User: Which surface of the target, an SMI1/KNR4 family protein from Acinetobacter, does this nanobody cover?

Target sequence: MVECISNSIGKALVEKGSSLNSFFKLSVNYDYGYNYDYALIVGEKYFILGGFVKNNCLYYYIYDDYVRVVPTILFDIEKYCLNNDMSFYIDNNQGGCLGVVFNPLNKIDYWYEKYLDEDVDVVEIVNNIINLEL

Starting nanobody: QVQLVESGGGLVQPRGSLRLSCAASGFKIKYGLLSWYRQAPGKEREMVSTINGGKKRTNYSDSVKGRFTISRDNAKNTVYLHMNSLKPEDTAVYYCNAGKGPYLPWGQGTQVTVSS

Advisor: It covers a patch made largely of loops and helices, rich in tyrosines and acidic residues. The binder's CDR1 lies against target Tyr66, Leu116 and Glu118, and CDR2 meets target Asp64 and Asp65. CDR3 and part of the framework cover target Tyr32 and Tyr36. Every structure and effect described here is computed from a modelled interface, not measured.

User: Could you help me understand how asparagine in place of the binder's Gly101 affects recognition of the target?

Advisor: Predicted recognition is essentially the same. This CDR3 glycine makes a backbone hydrogen bond to target Tyr32, whereas asparagine rests against target Val69 and hydrogen-bonds to Gln94. The backbone of binder Ala98 takes over the bond to Tyr32. The added contacts bring no clear benefit, so the starting design remains the incumbent, the best so far and the basis for the next mutant.

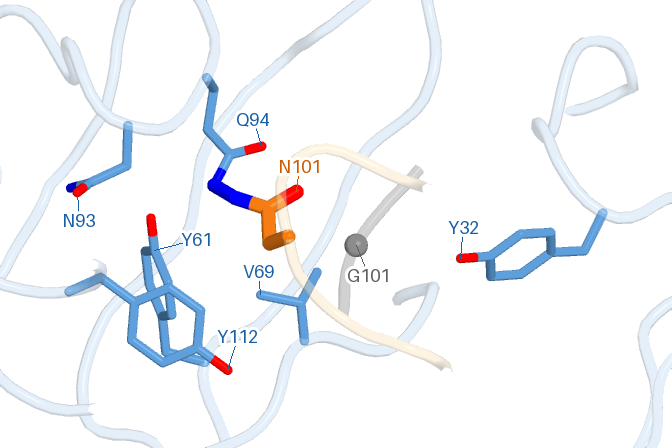
Asparagine in place of Gly101 near target Tyr32, Val69 and Gln94, with the old residue gray, the new one orange and the target's residues blue. Here and below, any dashes link polar atoms that lie close in one sampled model; the text goes by what most predictions agree on, which may be fewer bonds.

User: Would lysine in place of Tyr31 make the binder better?

Advisor: Probably, yes; it is predicted to improve, and this mutant becomes the incumbent. The CDR1 tyrosine lies against target Tyr66, Leu116 and Glu118, hydrogen-bonding to the last. Lysine keeps only the contact with Tyr66 and adds a backbone hydrogen bond to it. Binder Lys30 settles against Glu118, while binder Lys28 loses its salt bridge there. Extra positive charge may suit this acidic area, although the new lysine forms no salt bridge in this model.

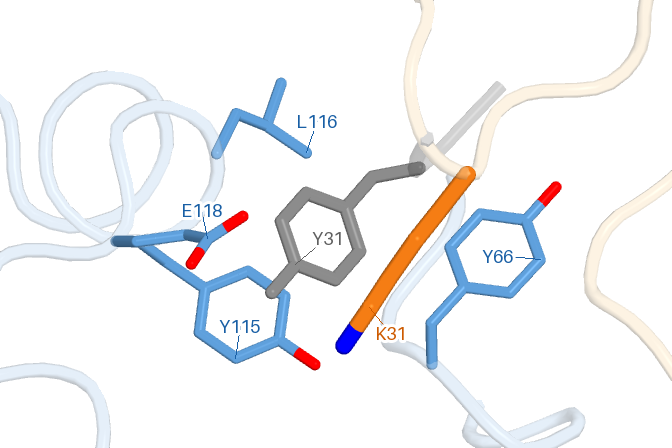
Lysine in place of Tyr31, with target Tyr66, Tyr115, Leu116 and Glu118.

User: Can you tell me whether proline in place of Gly32 improves or worsens binding?

Advisor: It worsens predicted binding, so the incumbent stays. Either residue only grazes target Tyr66 from CDR1. Neighbouring residues gain contacts, but binder Asn52 loses its hydrogen bond to Tyr66, and binder Leu104 loses its backbone bond to target Tyr32. Proline's rigid backbone may shift how the binder sits.

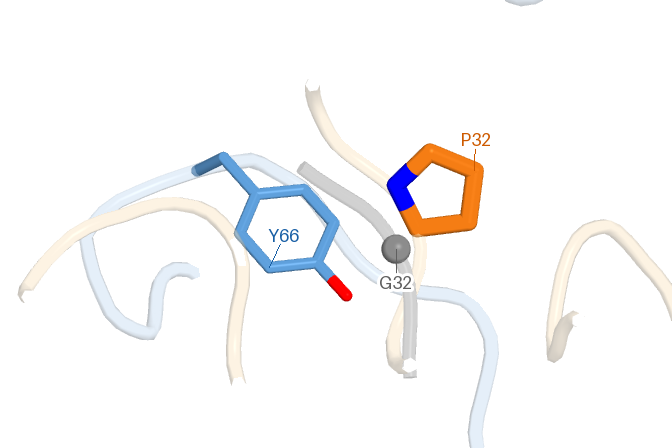
Proline in place of Gly32, beside target Tyr66.

User: What happens to recognition with leucine in place of Asn52 and tyrosine in place of Gly53?

Advisor: It looks much the same in the prediction, and neither mutation is kept. In CDR2, leucine exchanges the asparagine's hydrogen bond to target Tyr66 for packing against Tyr66 and Arg68. The new tyrosine leans on target Asp65 and Tyr66, which glycine hardly reaches. The added packing may simply offset the lost polar bond.

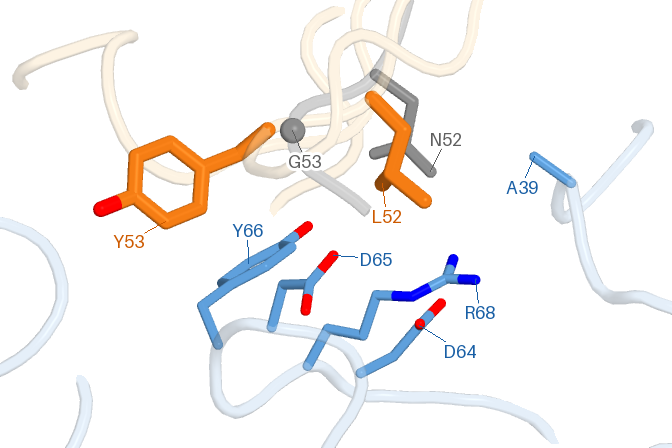
Leucine in place of Asn52 and tyrosine in place of Gly53, with target Asp64, Asp65, Tyr66 and Arg68.

User: Would aspartate in place of Gly32 be an improvement?

Advisor: Probably not; it is predicted to be worse and is dropped. Like glycine, aspartate only brushes target Tyr66, and binder Asn52 again loses its hydrogen bond to that residue. A negative charge is plausibly unwelcome on such an acidic surface, too.

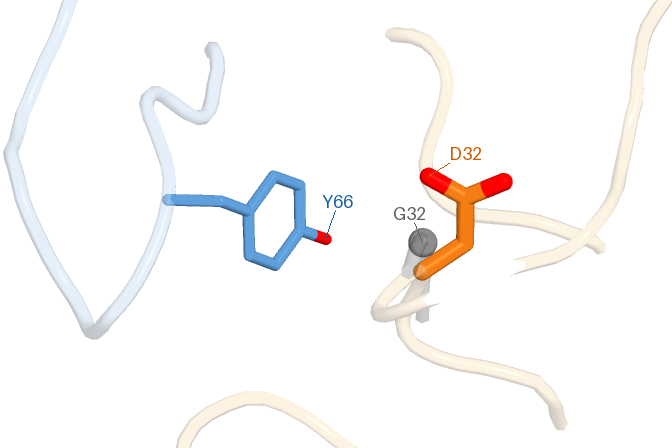
Aspartate in place of Gly32, beside target Tyr66.

User: Do leucine in place of Lys28 and leucine in place of Gly99 together improve or worsen binding?

Advisor: They improve predicted binding, and both join the incumbent. In CDR3, Gly99 scarcely reaches target Tyr32 and Tyr36, whereas leucine nestles against target Tyr36 and Tyr38, whose rings suit a nonpolar partner. In CDR1, position 28 goes from no lasting contact to a light touch on target Leu116 and Asp117. Binder Lys31 also gains a salt bridge to target Glu118 and packing against Tyr115 and Leu116. Filling the space by the tyrosines is an appealing explanation, but neither mutation appears alone, so the credit cannot be divided.

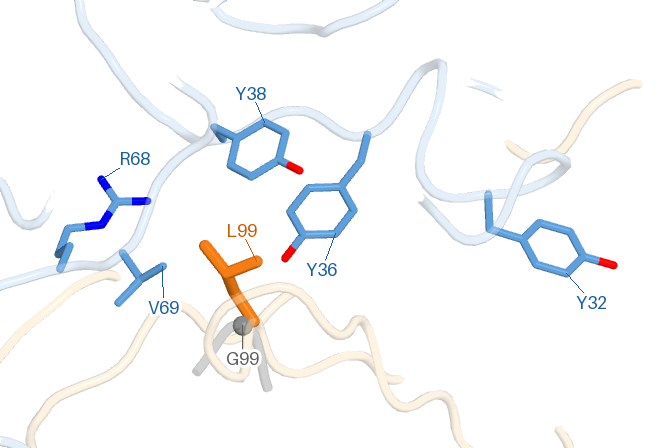
Leucine in place of Gly99, with target Tyr32, Tyr36 and Tyr38.

User: How does lysine in place of Leu104 affect recognition?

Advisor: Modelled recognition hardly changes, so leucine stays. This CDR3 leucine touches target Tyr36. Lysine preserves that contact, presumably through its long carbon chain, and also lies along target Tyr32 and hydrogen-bonds to its backbone. Binder Arg45 and Trp106 lose their hold on Tyr32, however, which may cancel the gain.

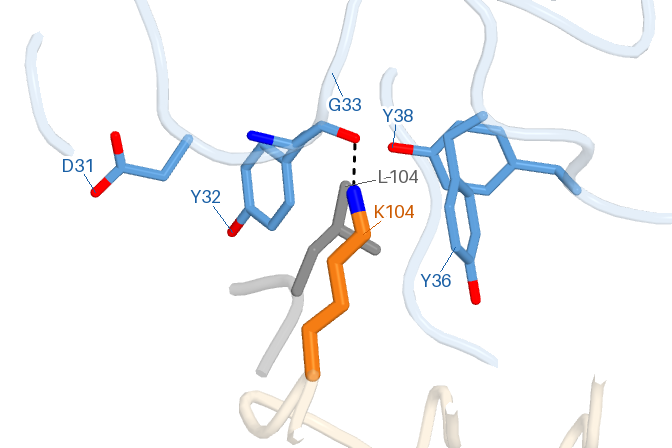
Lysine in place of Leu104, with target Tyr32, Tyr36 and Tyr38.

User: Would leucine in place of Gly32 make the binder better?

Advisor: Probably, yes; the prediction improves, and this is the new incumbent. The glycine by now makes a backbone hydrogen bond to target Tyr66. Leucine gives that up and reaches target Leu116. Binder Leu33 and Gly54 also lose backbone bonds, while binder Arg57 gains contact with target Ile41, and binder Pro102 with target Phe52. Unlike proline or aspartate, leucine finds a hydrophobic partner, which may explain the difference, though those mutants come from an earlier incumbent.

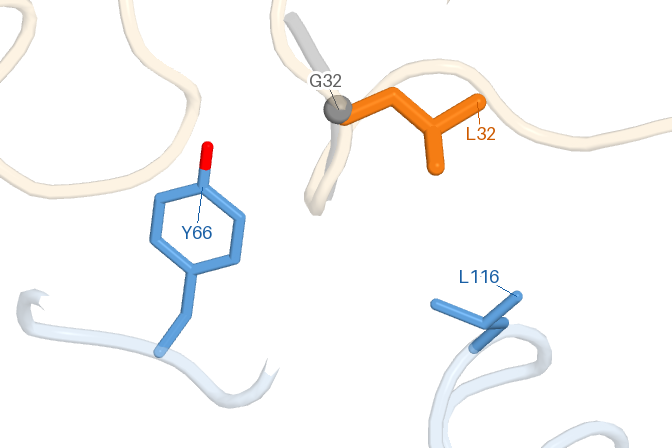
Leucine in place of Gly32, with target Tyr66 and Leu116.

User: Does isoleucine in place of Thr58 improve or worsen binding?

Advisor: Neither; it is predicted to be neutral and is not kept. This CDR2 position has no consistent contact with the target in either form. Binder Leu33 regains contact with target Tyr36, to no evident advantage.

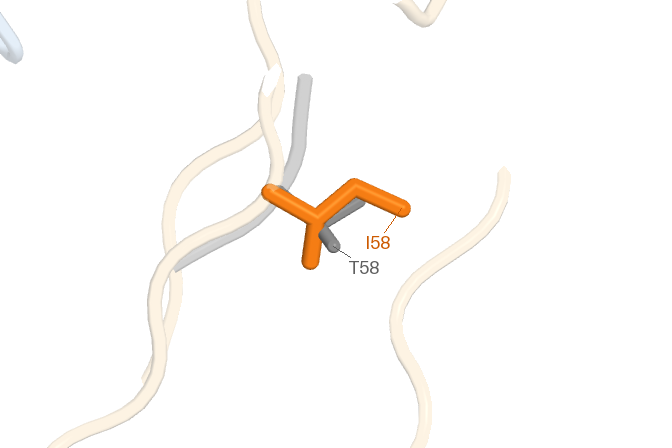
Isoleucine in place of Thr58, with no target residue close enough to draw.

User: I wonder what arginine in place of Lys100 does to recognition.

Advisor: Computed recognition is about the same, and the incumbent stands. The CDR3 lysine rests on target Leu116, while arginine only skims Leu116 and Tyr112. Loosening this contact costs little, suggesting that it is a minor one.

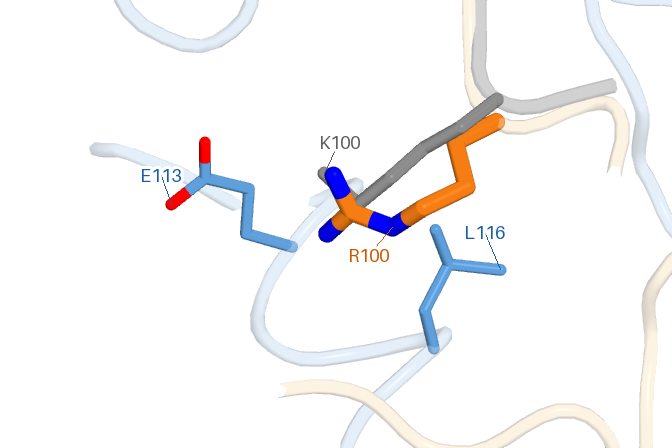
Arginine in place of Lys100, with target Glu113 and Leu116.

User: Would arginine in place of both Lys30 and Lys100 make a better binder?

Advisor: Probably not; the prediction looks unchanged, so both lysines stay. In CDR1, Arg30 preserves the lysine's salt bridge to target Glu118, shifts its packing to target Tyr66 and hydrogen-bonds there. Arg100 loses hold of target Leu116. Since that mutation is neutral alone, either positive residue seems to serve at position 30.

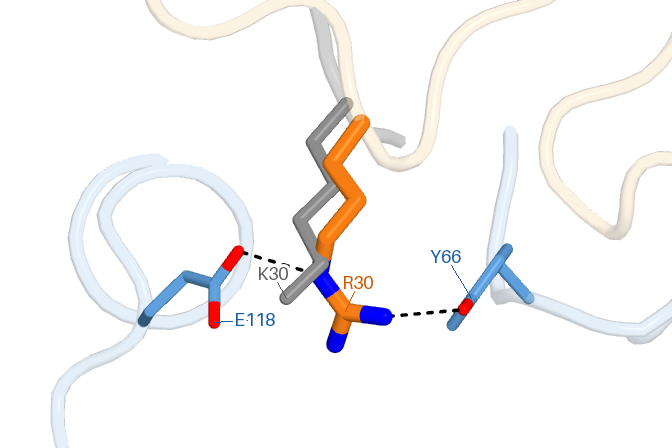
Arginine in place of Lys30, with target Tyr66 and Glu118.

User: Can you tell me whether methionine in place of Leu32 helps or hurts binding?

Advisor: Neither, as modelled, and leucine remains. Methionine sits more loosely against target Leu116 than leucine does and just brushes Tyr66. Binder Leu33 recovers its contact with target Tyr36 and its backbone bond to Tyr66, perhaps compensating. Both of these larger nonpolar side chains appear acceptable here.

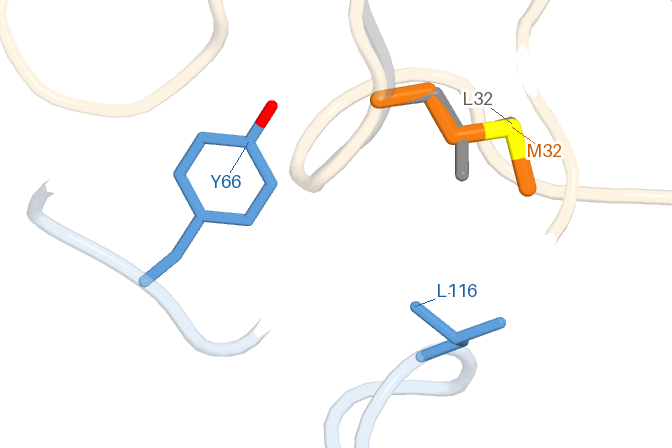
Methionine in place of Leu32, with target Tyr66 and Leu116.

User: How well is the target recognised with glycine in place of Lys55?

Advisor: About as well as before, by prediction, so the mutation is set aside. The CDR2 lysine lies against target Asp65 and makes a backbone hydrogen bond to it, and glycine does neither. Binder Asn52 switches a hydrogen bond from target Asp64 to Asp65, so the loop seems able to adjust.

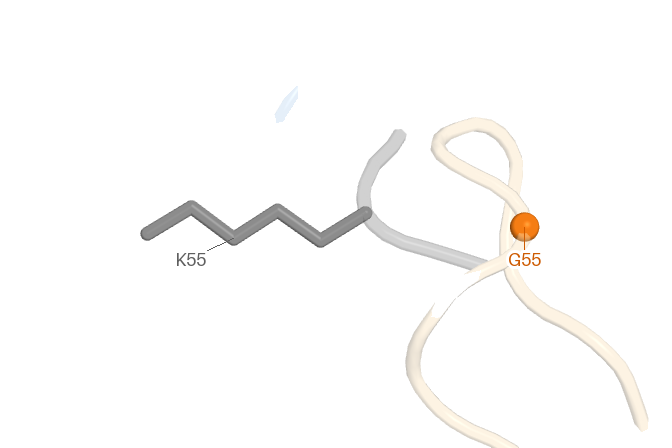
Glycine in place of Lys55, with the old binder laid onto the new pose and no target residue close enough to draw.

User: Would serine in place of Gly101 improve the binder?

Advisor: Probably not; it is predicted to match the incumbent, which stays. Glycine now grazes target Val69, while serine sits against it and hydrogen-bonds to target Gln94, much as asparagine does. Binder Pro102 comes away from target Phe52 and Tyr59, so CDR3 appears to trade some contacts for others.

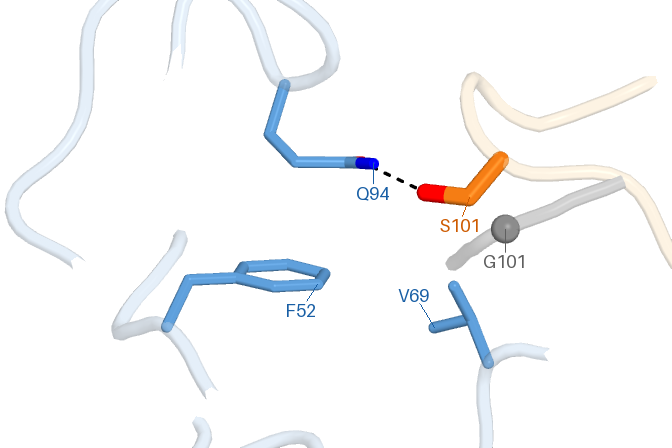
Serine in place of Gly101, with target Phe52, Val69 and Gln94.

User: Do leucine in place of Lys31 and alanine in place of Gly101 improve or worsen binding?

Advisor: They worsen predicted binding by a large margin, and both are discarded. Leu31 keeps the lysine's contacts with target Tyr115 and Leu116 and adds Tyr66, but cannot form the salt bridge to Glu118. Ala101 presses closer to target Val69, while binder Pro102 leaves target Phe52 and Tyr59, and binder Asn52 loses its bond to target Asp64. Because asparagine and serine are tolerated at 101, the lost charge is the likelier cause, but this mutant does not isolate it.

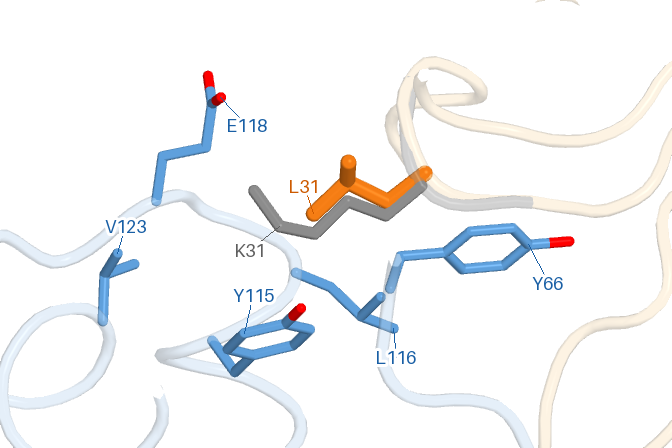
Leucine in place of Lys31, with target Tyr66, Tyr115, Leu116 and Glu118.

User: What is the effect on recognition of isoleucine in place of Leu99?

Advisor: Recognition is expected to be essentially the same, and leucine is retained. Both side chains fit against target Tyr36 and Tyr38, suggesting that the exact branching matters little there.

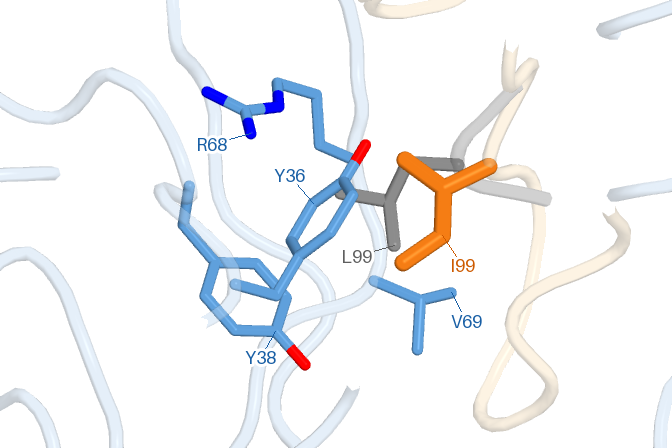
Isoleucine in place of Leu99, with target Tyr36 and Tyr38.

User: Which design is best overall?

Advisor: The incumbent with lysine in place of Tyr31 and leucine in place of Lys28, Gly32 and Gly99. It is predicted to be far better than the start, although confidence in its modelled interface is only moderate.

Its sequence: QVQLVESGGGLVQPRGSLRLSCAASGFLIKKLLLSWYRQAPGKEREMVSTINGGKKRTNYSDSVKGRFTISRDNAKNTVYLHMNSLKPEDTAVYYCNALKGPYLPWGQGTQVTVSS

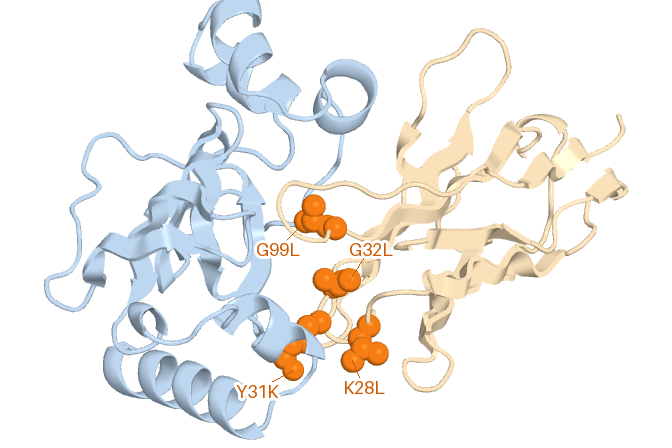
The whole final complex, with the target pale blue, the binder pale orange and the side chains that differ from the start as orange spheres.

User: What does this target want from a binder?

Advisor: The predictions favor a CDR1 that combines positive charge with nonpolar bulk. Lysine or arginine at 30 and lysine at 31 pair with target Glu118, and leucine or methionine at 32 sits by target Leu116. In CDR3, they favor leucine or isoleucine at 99 against target Tyr36 and Tyr38, though that gain is seen only alongside binder Leu28.

The modelled interface also rests on binder Tyr37, Asn97, Leu104 and Trp106 around target Tyr36, and on polar bonds from binder Asn52 and Arg57 to target Asp64. The mutations at binder positions 52 and 53 together, 55, 58, 100 and 104 offer no clear gain, nor do small polar residues at 101, even where they add contacts. The predictions argue against proline or aspartate at 32, and most strongly against leucine at 31 combined with alanine at 101.